# Tuning a nanobody against a CGNR zinc finger protein

A tryptophan on a loop is the most distinctive residue at this site, which also includes a neighbouring helix and an arginine-rich stretch further along the chain. The target is a zinc finger CGNR domain-containing protein from Actinomycetota, possibly just one domain of it, and the binder is a 117-residue nanobody.

Target sequence: MNTEATPPGAVSPEEARFNFRSGRLSLAFVATVGERWRGNHERLRTPADLARWYREAGLLDEPVAVTPAGLAEARTVREAVHRIAWSVIDGRRAAPSDEAVLNAAAEAPPLVPVLRSGARTLRPPARGGQRAALSTVARDAIELFAGAEAGRIRACASPECALLFVDTSRPGRRRWCSSDACGGRDRAAAYRRRRAARTQR

Starting nanobody: QVQLQESGGGLVQPGGSLRLSCAASGSISGGSLMGWYRQAPGKQREPVAISTRGGNTDYAEPVKGRFTISRDNAQNKVYLQMNSLKPEDTAVYYCWLGDALLNLNSWGQGTQVTVSS

The two are predicted to dock like this:
């Protein structure tokens, strides 16, 4: 009996790849769900996925166990950040419940900046590495939404993308996120469509 | 489910103007973009203009300064005012809606714009 088949729920390396091209830590966190125009391509499927994101985001150097509860909390905060970002894009007030979720996450002590040989690194406080990482992300969101870049938050209009990013270009020059990030996502989506079409023949 | 209905296409001479309209039916959240794409014969569908509910807009370079998108949030309609039309603007124009909070990605059936002398 051949058991080499891909496990249920497996994703390609490109579909699992995190996108950090949004220009802010908190928007990169929102980008852990892709293709929001079509449905939600969840990249934080397990606690290990979130631990990997924290590491790739430069937030945790050492392995810190992410619990199922920590994953659920992180997803809740991520979706609150996503909804607030859209309120900002629309020129509307954010829902108080979303602000409360964000503010509650930000109350935990954040990661501690450490200067090492002229470079900044981050370390957890004495306890709560995963909560400190989430608080650091939440605090970035607060600074983004309350700061000068709030008016430059954009959504990629590509039907297969929906990435939120900070547009640092001149107005009118940028309709998509970066070509590399959006182009890679488009290629993965096109690959999936080609495979689906071949399977249906 | 959201359905989109375009109108306002037609035949026009170079230098002329047209105004396209698109009405969305169904539920739409605050996390939506509405806009226009076009597809000329033998070419891929390409973006033309988009608008947020808050009135932020973006345009493709070939239409900048000639086309204006506007949006009526109360009626969930989007318009494309096309001025100084050129033969290369000839295409089927599609209304598009994306809603990131309701996970919607919807296209209209298209309206033909033909710019010919």
């Amino acid at each position: 009996m051949n058991t080499e088949a891909t496990p249920p729920g497996a994703v390609s390396p490109e579909e699992a790849r995190f996108n950090f091209r949004s220009g802010r830590l908190s928007l990169a966190f929102v980008a852990t769900v892709g293709e929001r125009w079509r449905g939600n391509h969840e990249r934080l499927r397990t606690p290990a996925d979130l631990a990997r994101w924290y590491r790739e985001a430069g937030l945790l150097d050492e392995p810190v166990a992410v619990t199922p509860a920590g994953l659920a909390e992180a997803r809740t905060v991520r979706e609150a950040v996503h909804r607030i970002a859209w309120s900002v894009i629309d020129g509307r007030r954010a829902a108080p419940s979303d602000e409360a979720v964000l503010n509650a996450a930000a109350e935990a002590p954040p990661l501690v900046p450490v200067l090492r040989s002229g470079a900044r690194t981050l370390r957890p406080p004495a306890r709560g590495g995963q909560r400190a990482a989430l608080s650091t992300v939440a605090r970035d969101a607060i600074e983004l939404f309350a700061g000068a870049e709030a008016g430059r938050i954009r959504a990629c209009a590509s039907p297969e993308c929906a990435l939120l990013f900070v547009d640092t270009s001149r107005p009118g020059r940028r309709r998509w996120c970066s070509s590399d990030a959006c182009g890679g996502r488009d290629r993965a989506a096109a690959y999936r469509r080609r495979r689906a079409a071949r399977t249906q023949r | 489910q959201v359905q989109l209905q375009e109108s306002g296409g037609g035949l026009v001479q170079p230098g002329g103007s047209l105004r396209l309209s698109c009405a969305a039916s169904g539920s739409i959240s605050g996390g939506s973009l509405m806009g226009w794409y076009r597809q000329a014969p033998g070419k891929q569908r390409e973006p033309v203009a988009i608008s947020t509910r808050g009135g932020n807009t973006d345009y493709a370079e070939p239409v900048k300064g000639r086309f204006t998108i506007s949006r009526d949030n109360a009626q969930n309609k989007v318009y494309l005012q096309m001025n100084s039309l050129k033969p290369e603007d000839t295409a089927v124009y599609y209304c598009w809606l994306g809603d990131a909070l309701l996970n919607l990605n919807s296209w209209g059936q298209g309206t033909q714009v033909t710019v010919s002398s």

All structures and binding changes here are a computational model's assessment of predicted interfaces, with nothing measured. Numbering runs sequentially along each chain, without an antibody scheme.

At the start, the binder's L33, W96, A100 and N105 gather around target W37. Binder Y37 hydrogen-bonds to the backbone of target A157, while the framework residues P47 and W107 rest on target W176 and P159, respectively. Every swap is in the binder, and each variant is built on the running best and compared with it.

## 1. D99E and N105R

Making D99E and N105R together in CDR3 is predicted to diminish binding. D99 only grazes target R36 and W37, but N105 is well embedded. It shares a backbone hydrogen bond with target W37, packs against W37 and R38, and hydrogen-bonds to the backbone of P159.

The variant has no reliable pose, so its new contacts are unknown. A long, positive arginine may sit badly beside target R38, though the longer acid at 99 could also contribute. The starting design remains the running best.

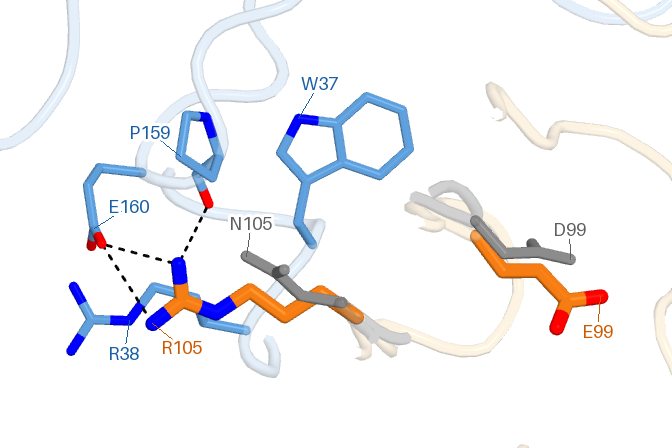
Binder swaps N105R and D99E near target W37, R38, P159 and E160, with old side chains in gray, new ones in orange and target residues in blue. Here and below, any dashes link polar atoms that lie close in one sampled model; some don't hold up in repeat predictions, and the text doesn't count them.

## 2. D58W and A100Y

With D58W in CDR2 and A100Y in CDR3, the predicted effect is strongly negative. D58 lies against target R175 and hydrogen-bonds to its backbone, while the methyl group of A100 touches both target W37 and W86.

The model cannot place this variant with confidence. Tyrosine plausibly needs more room than the two tryptophans leave, and a large ring at 58 may suit the arginine-rich loop less well than a small acid. Neither swap is kept.

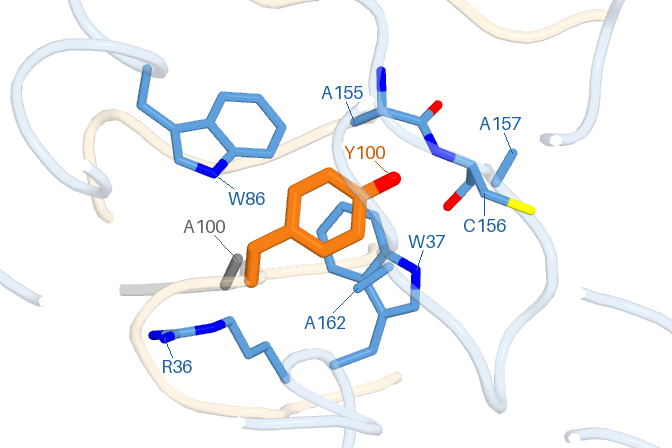
A100Y, laid onto the earlier design's pose, with target W37, W86 and A157 among the residues drawn.

## 3. T52V and N103L

The pairing of T52V and N103L is predicted to be deleterious. T52, in CDR2, makes only glancing contact with target I89 and D90. N103, in CDR3, hydrogen-bonds to target N40 and the backbone of R36, and lies against G39.

Both swaps trade a polar group for hydrocarbon of similar size, and no dependable pose results. I suspect N103L more, since a leucine side chain cannot make the amide's hydrogen bonds, but the pair does not settle that. The running best is unchanged.

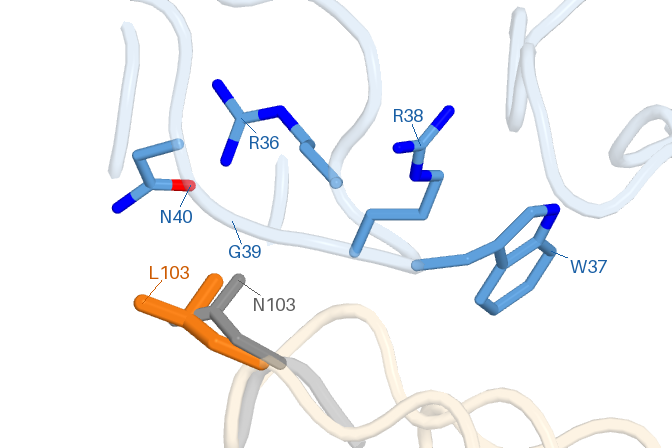
N103L beside the target loop from R36 to N40.

## 4. G54Y and D58Y

Two tyrosines in CDR2, G54Y and D58Y, are predicted to diminish binding sharply. G54 just brushes target D90, and D58 has its contact with target R175.

The binding mode becomes uncertain. Glycine allows backbone shapes and close approaches that tyrosine does not, so the loop may be distorted. This is also another setback involving an aromatic at 58, again with a second swap clouding the cause. Both are dropped.

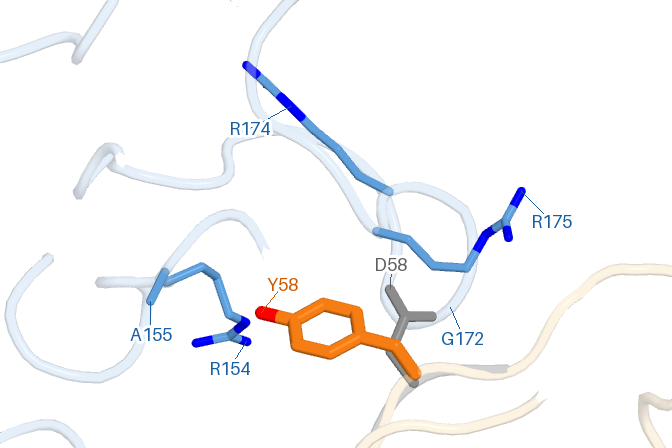
D58Y, laid onto the earlier design's pose, near target R154, R174 and R175.

## 5. G98M and N105W

For G98M with N105W, both in CDR3, the predicted effect is large and negative. G98 sits at the edge of target W37, and N105 nestles among target W37, R38 and P159.

No trustworthy pose emerges. Tryptophan, like arginine before it, is much bigger than asparagine, so crowding at 105 would fit both results better than charge alone. Methionine at 98 adds bulk near the same target residue. The starting design stays.

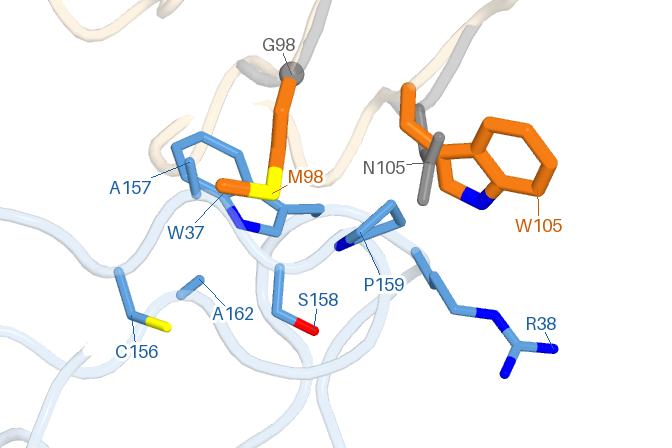
N105W and G98M, laid onto the earlier design's pose, around target W37, R38 and P159.

## 6. S32G and N56R

Combining S32G in CDR1 with N56R in CDR2 is predicted to boost binding substantially. Position 32 stays peripheral: serine skims target W86, and glycine skims W86 and D90. N56 hardly reaches target I89, whereas R56 packs against target R154 and hydrogen-bonds to the backbone of G151.

That brings two positive charges close, but arginines can stack, and the new contacts may outweigh the repulsion. They make N56R the likelier contributor, although it is not tested alone. Binder D58 also loses its hydrogen bond to target R175, which suggests that bond is dispensable. This variant becomes the running best.

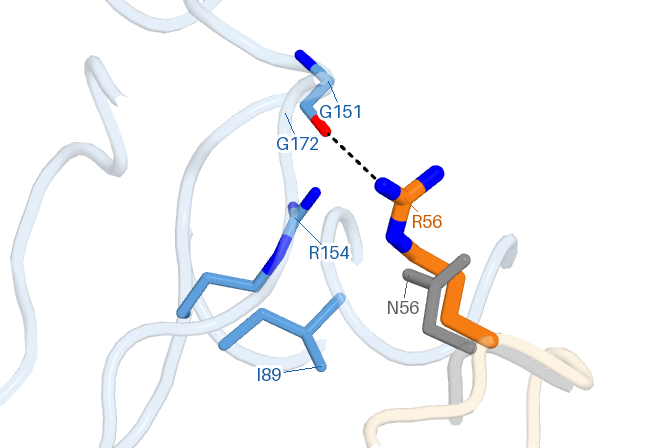
N56R with target I89, G151, R154 and G172.

## 7. G31D and G54W

G31D in CDR1 plus G54W in CDR2 is predicted to be highly deleterious. The backbone of G31 hydrogen-bonds to target D90, and G54 lightly touches target I89 and D90.

The model finds no convincing arrangement for this variant. Aspartate at 31 would put one acid beside another, while tryptophan at 54 may cause the same trouble suspected for tyrosine. Both glycines are retained.

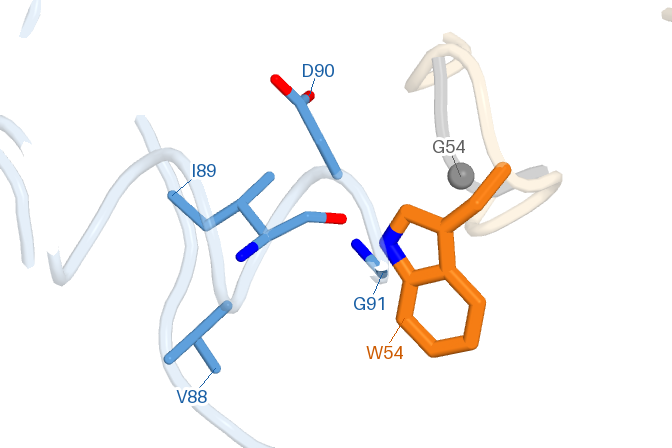
G54W, laid onto the earlier design's pose, next to target V88, I89, D90 and G91.

## 8. G30K and R56W

Swapping in G30K and R56W is predicted to diminish binding by a wide margin. G30, in CDR1, is at the fringe of target D90 and R92, and R56 holds its contacts with target G151 and R154.

The resulting pose is too uncertain to read. Tryptophan can stack on an arginine in principle, but its rigid ring may not reach where the flexible R56 does. Lysine at 30 could meet either attraction from target D90 or repulsion from R92. Neither swap goes forward.

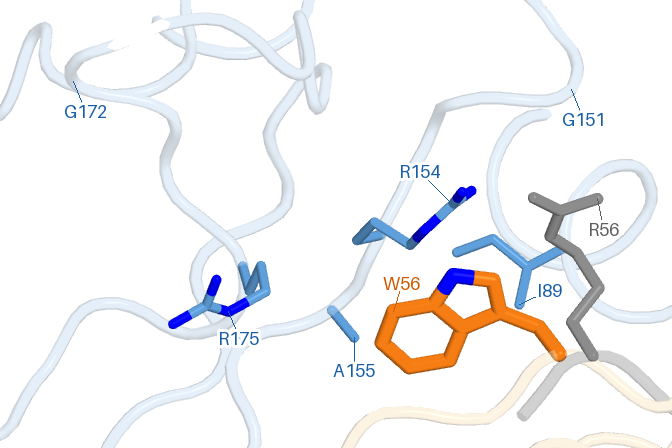
R56W among target residues including I89, G151 and R154.

## 9. D58W and Y59Q

The predicted effect of the adjacent CDR2 swaps D58W and Y59Q is strongly negative. In the running best, D58 only skirts target R173, R174 and W176, and Y59 skirts W176.

Those light contacts explain little, and the variant has no credible pose. Since the hydrogen bond from 58 is already gone, added bulk or lost negative charge better fits all the aromatic swaps there. Losing Y59 might also unsettle the nanobody itself. The running best stands.

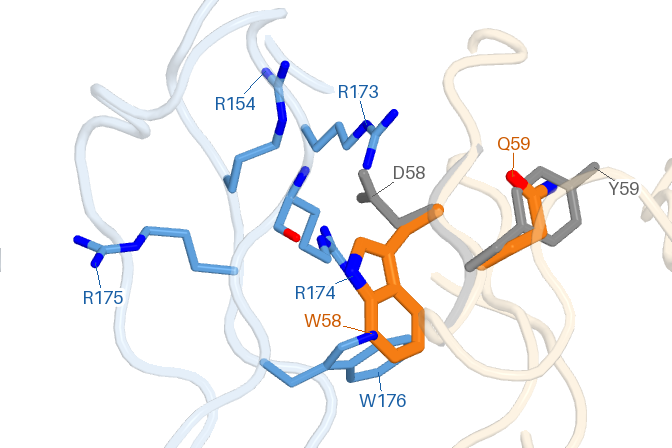
D58W and Y59Q, laid onto the earlier design's pose, near target R154 and R173 through W176.

## 10. L33S and L104W

Together, L33S in CDR1 and L104W in CDR3 are predicted to be severely deleterious. L33 packs against target W37, W86 and A157, while L104 engages target W37 through a hydrogen bond between backbones.

The model does not settle on a pose. A small, polar serine probably leaves a gap in this hydrophobic cluster, and tryptophan at 104 may disturb the backbone pairing. Both leucines stay.

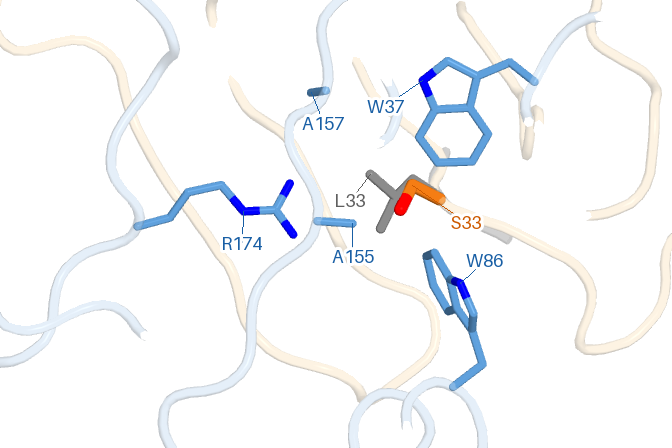
L33S, laid onto the earlier design's pose, facing target residues including W37, W86 and A157.

## 11. R56T and L104M

R56T with L104M is predicted to diminish binding. T56 gives up the hydrogen bond to target G151 and the packing on R154, leaving faint contact with R154 and R174. M104 keeps the backbone bond to target W37.

Nearby, binder N105 gains a hydrogen bond to the backbone of target W37, but loses its packing on R38 and its bond to P159. Threonine looks too short to do arginine's job, though the shift in CDR3 could matter too. The variant is set aside.

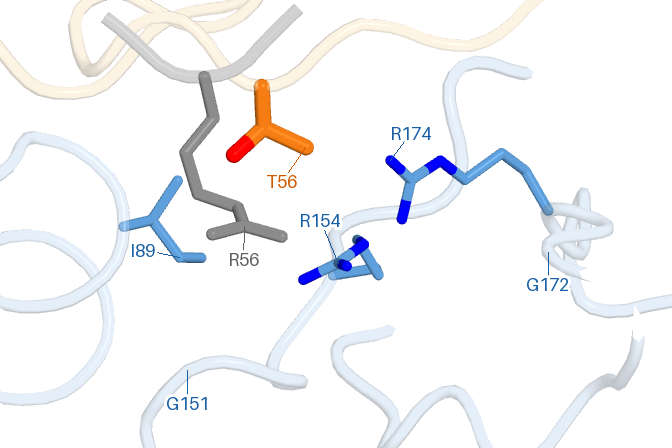
R56T with target I89, G151, R154, G172 and R174.

## 12. G32S and D99N

Next come G32S, which restores the original serine, and D99N, and the pair is predicted to be beneficial. Position 32 still only brushes target W86 and D90, and position 99 still only brushes target R36 and W37.

Elsewhere, binder Y37 stops packing on target P159, binder N105 loses its contacts with R38 and P159, and binder K64 comes near the like-charged target R175. The contacts do not explain the gain. Both swaps enter the running best, which suggests that glycine at 32 is not essential.

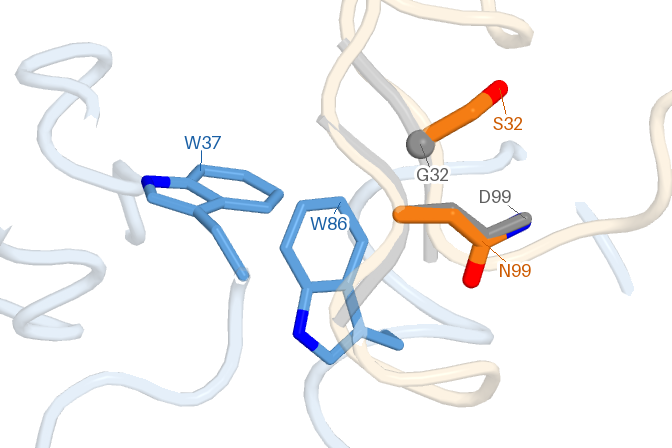
G32S and D99N near target W37 and W86.

## 13. R53L

On its own, R53L in CDR2 is predicted to boost binding. Arginine and leucine both pack against target D90, and binder K64 is no longer close to target R175.

You might expect arginine to be the better partner for an aspartate, but R53 makes no salt bridge here. Leucine keeps the packing and removes a positive charge from a binder facing an arginine-rich site, which may be why it helps. This becomes the running best.

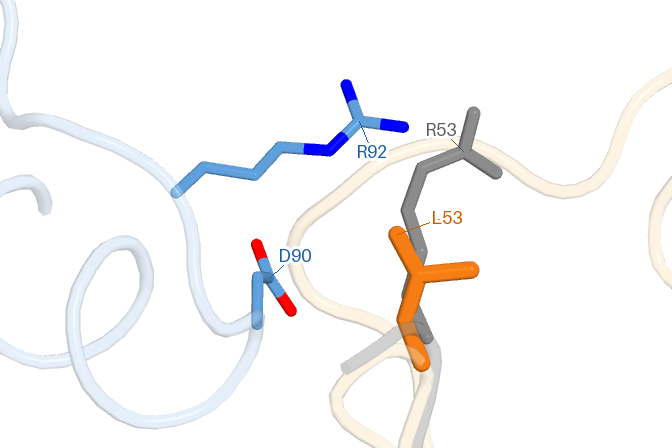
R53L beside target D90 and R92.

## 14. L101G

The single CDR3 swap L101G has a large negative predicted effect. L101 lies against R83 and W86 on the target helix, and with glycine there the model loses confidence in the pose.

Leucine presumably covers the tryptophan ring and the hydrocarbon stem of the arginine. Glycine removes that cover and may also loosen the loop. L101 is kept.

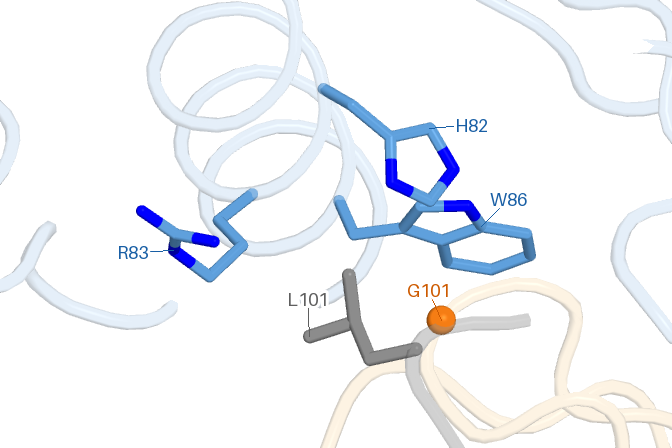
L101G against target H82, R83 and W86.

## 15. S32P and L53F

Introducing S32P and L53F is predicted to diminish binding greatly. S32 has only marginal contact with target W86 and D90, and L53 rests on D90.

No well-defined pose is found. Proline could constrain CDR1 between G31 and L33, both of which contact the target, and phenylalanine may be too broad and rigid beside D90. Neither swap is adopted.

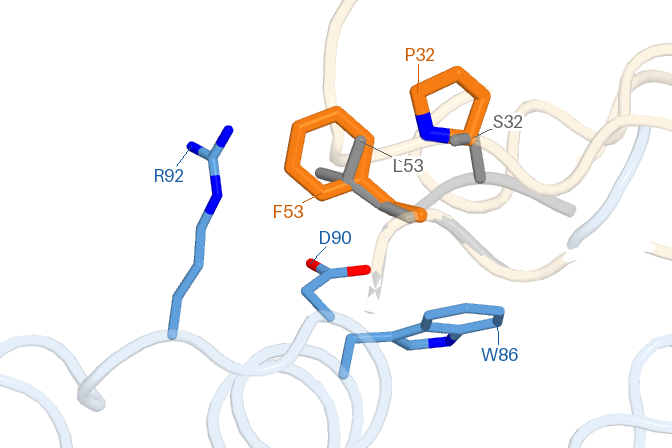
L53F and S32P, laid onto the earlier design's pose, near target W86, D90 and R92.

## What this target wants from a binder

The overall best is variant 13, which differs from the start by R53L, N56R and D99N. It has a confidently modelled interface and is predicted to bind far better than the starting nanobody.

Final nanobody: QVQLQESGGGLVQPGGSLRLSCAASGSISGGSLMGWYRQAPGKQREPVAISTLGGRTDYAEPVKGRFTISRDNAQNKVYLQMNSLKPEDTAVYYCWLGNALLNLNSWGQGTQVTVSS

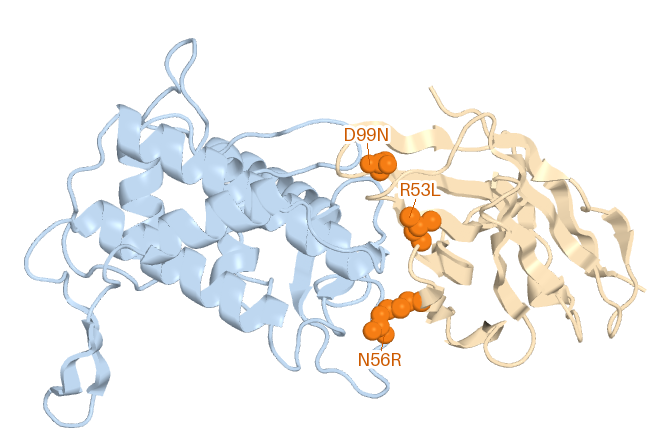
The whole final complex, with the target in pale blue, the binder in pale orange and the side chains that differ from the start as orange spheres.

The predictions favor a close hydrophobic fit around target W37 and W86, supplied by binder L33, W96, a small A100 and L101. Of these, L101 has the most direct evidence. Along the target's R36 to N40 loop, they favor a polar N103 and backbone pairing from L104 and N105. The binder's Y37, P47, I50 and W107 complete the surface against target A157, P159 and W176.

Near target D90, the favored pattern is glycine at binder positions 31 and 54, both hydrogen-bonding through their backbones in the final model, and leucine over arginine at 53. At 56, the predictions favor a long arginine that packs on target R154 despite the shared charge, even though its bond to G151 is absent from the final model. Asparagine at 99 belongs to the best design without a clear structural reason.

As for what to avoid, the predictions disfavor shrinking L33 or L101, stripping the polar group from 103, placing proline at 32, and adding bulk at 54, 58, 100 or 105. Apart from L101, these cautions rest on paired swaps and are provisional, but every variant that introduces an aromatic ring is predicted to bind much worse.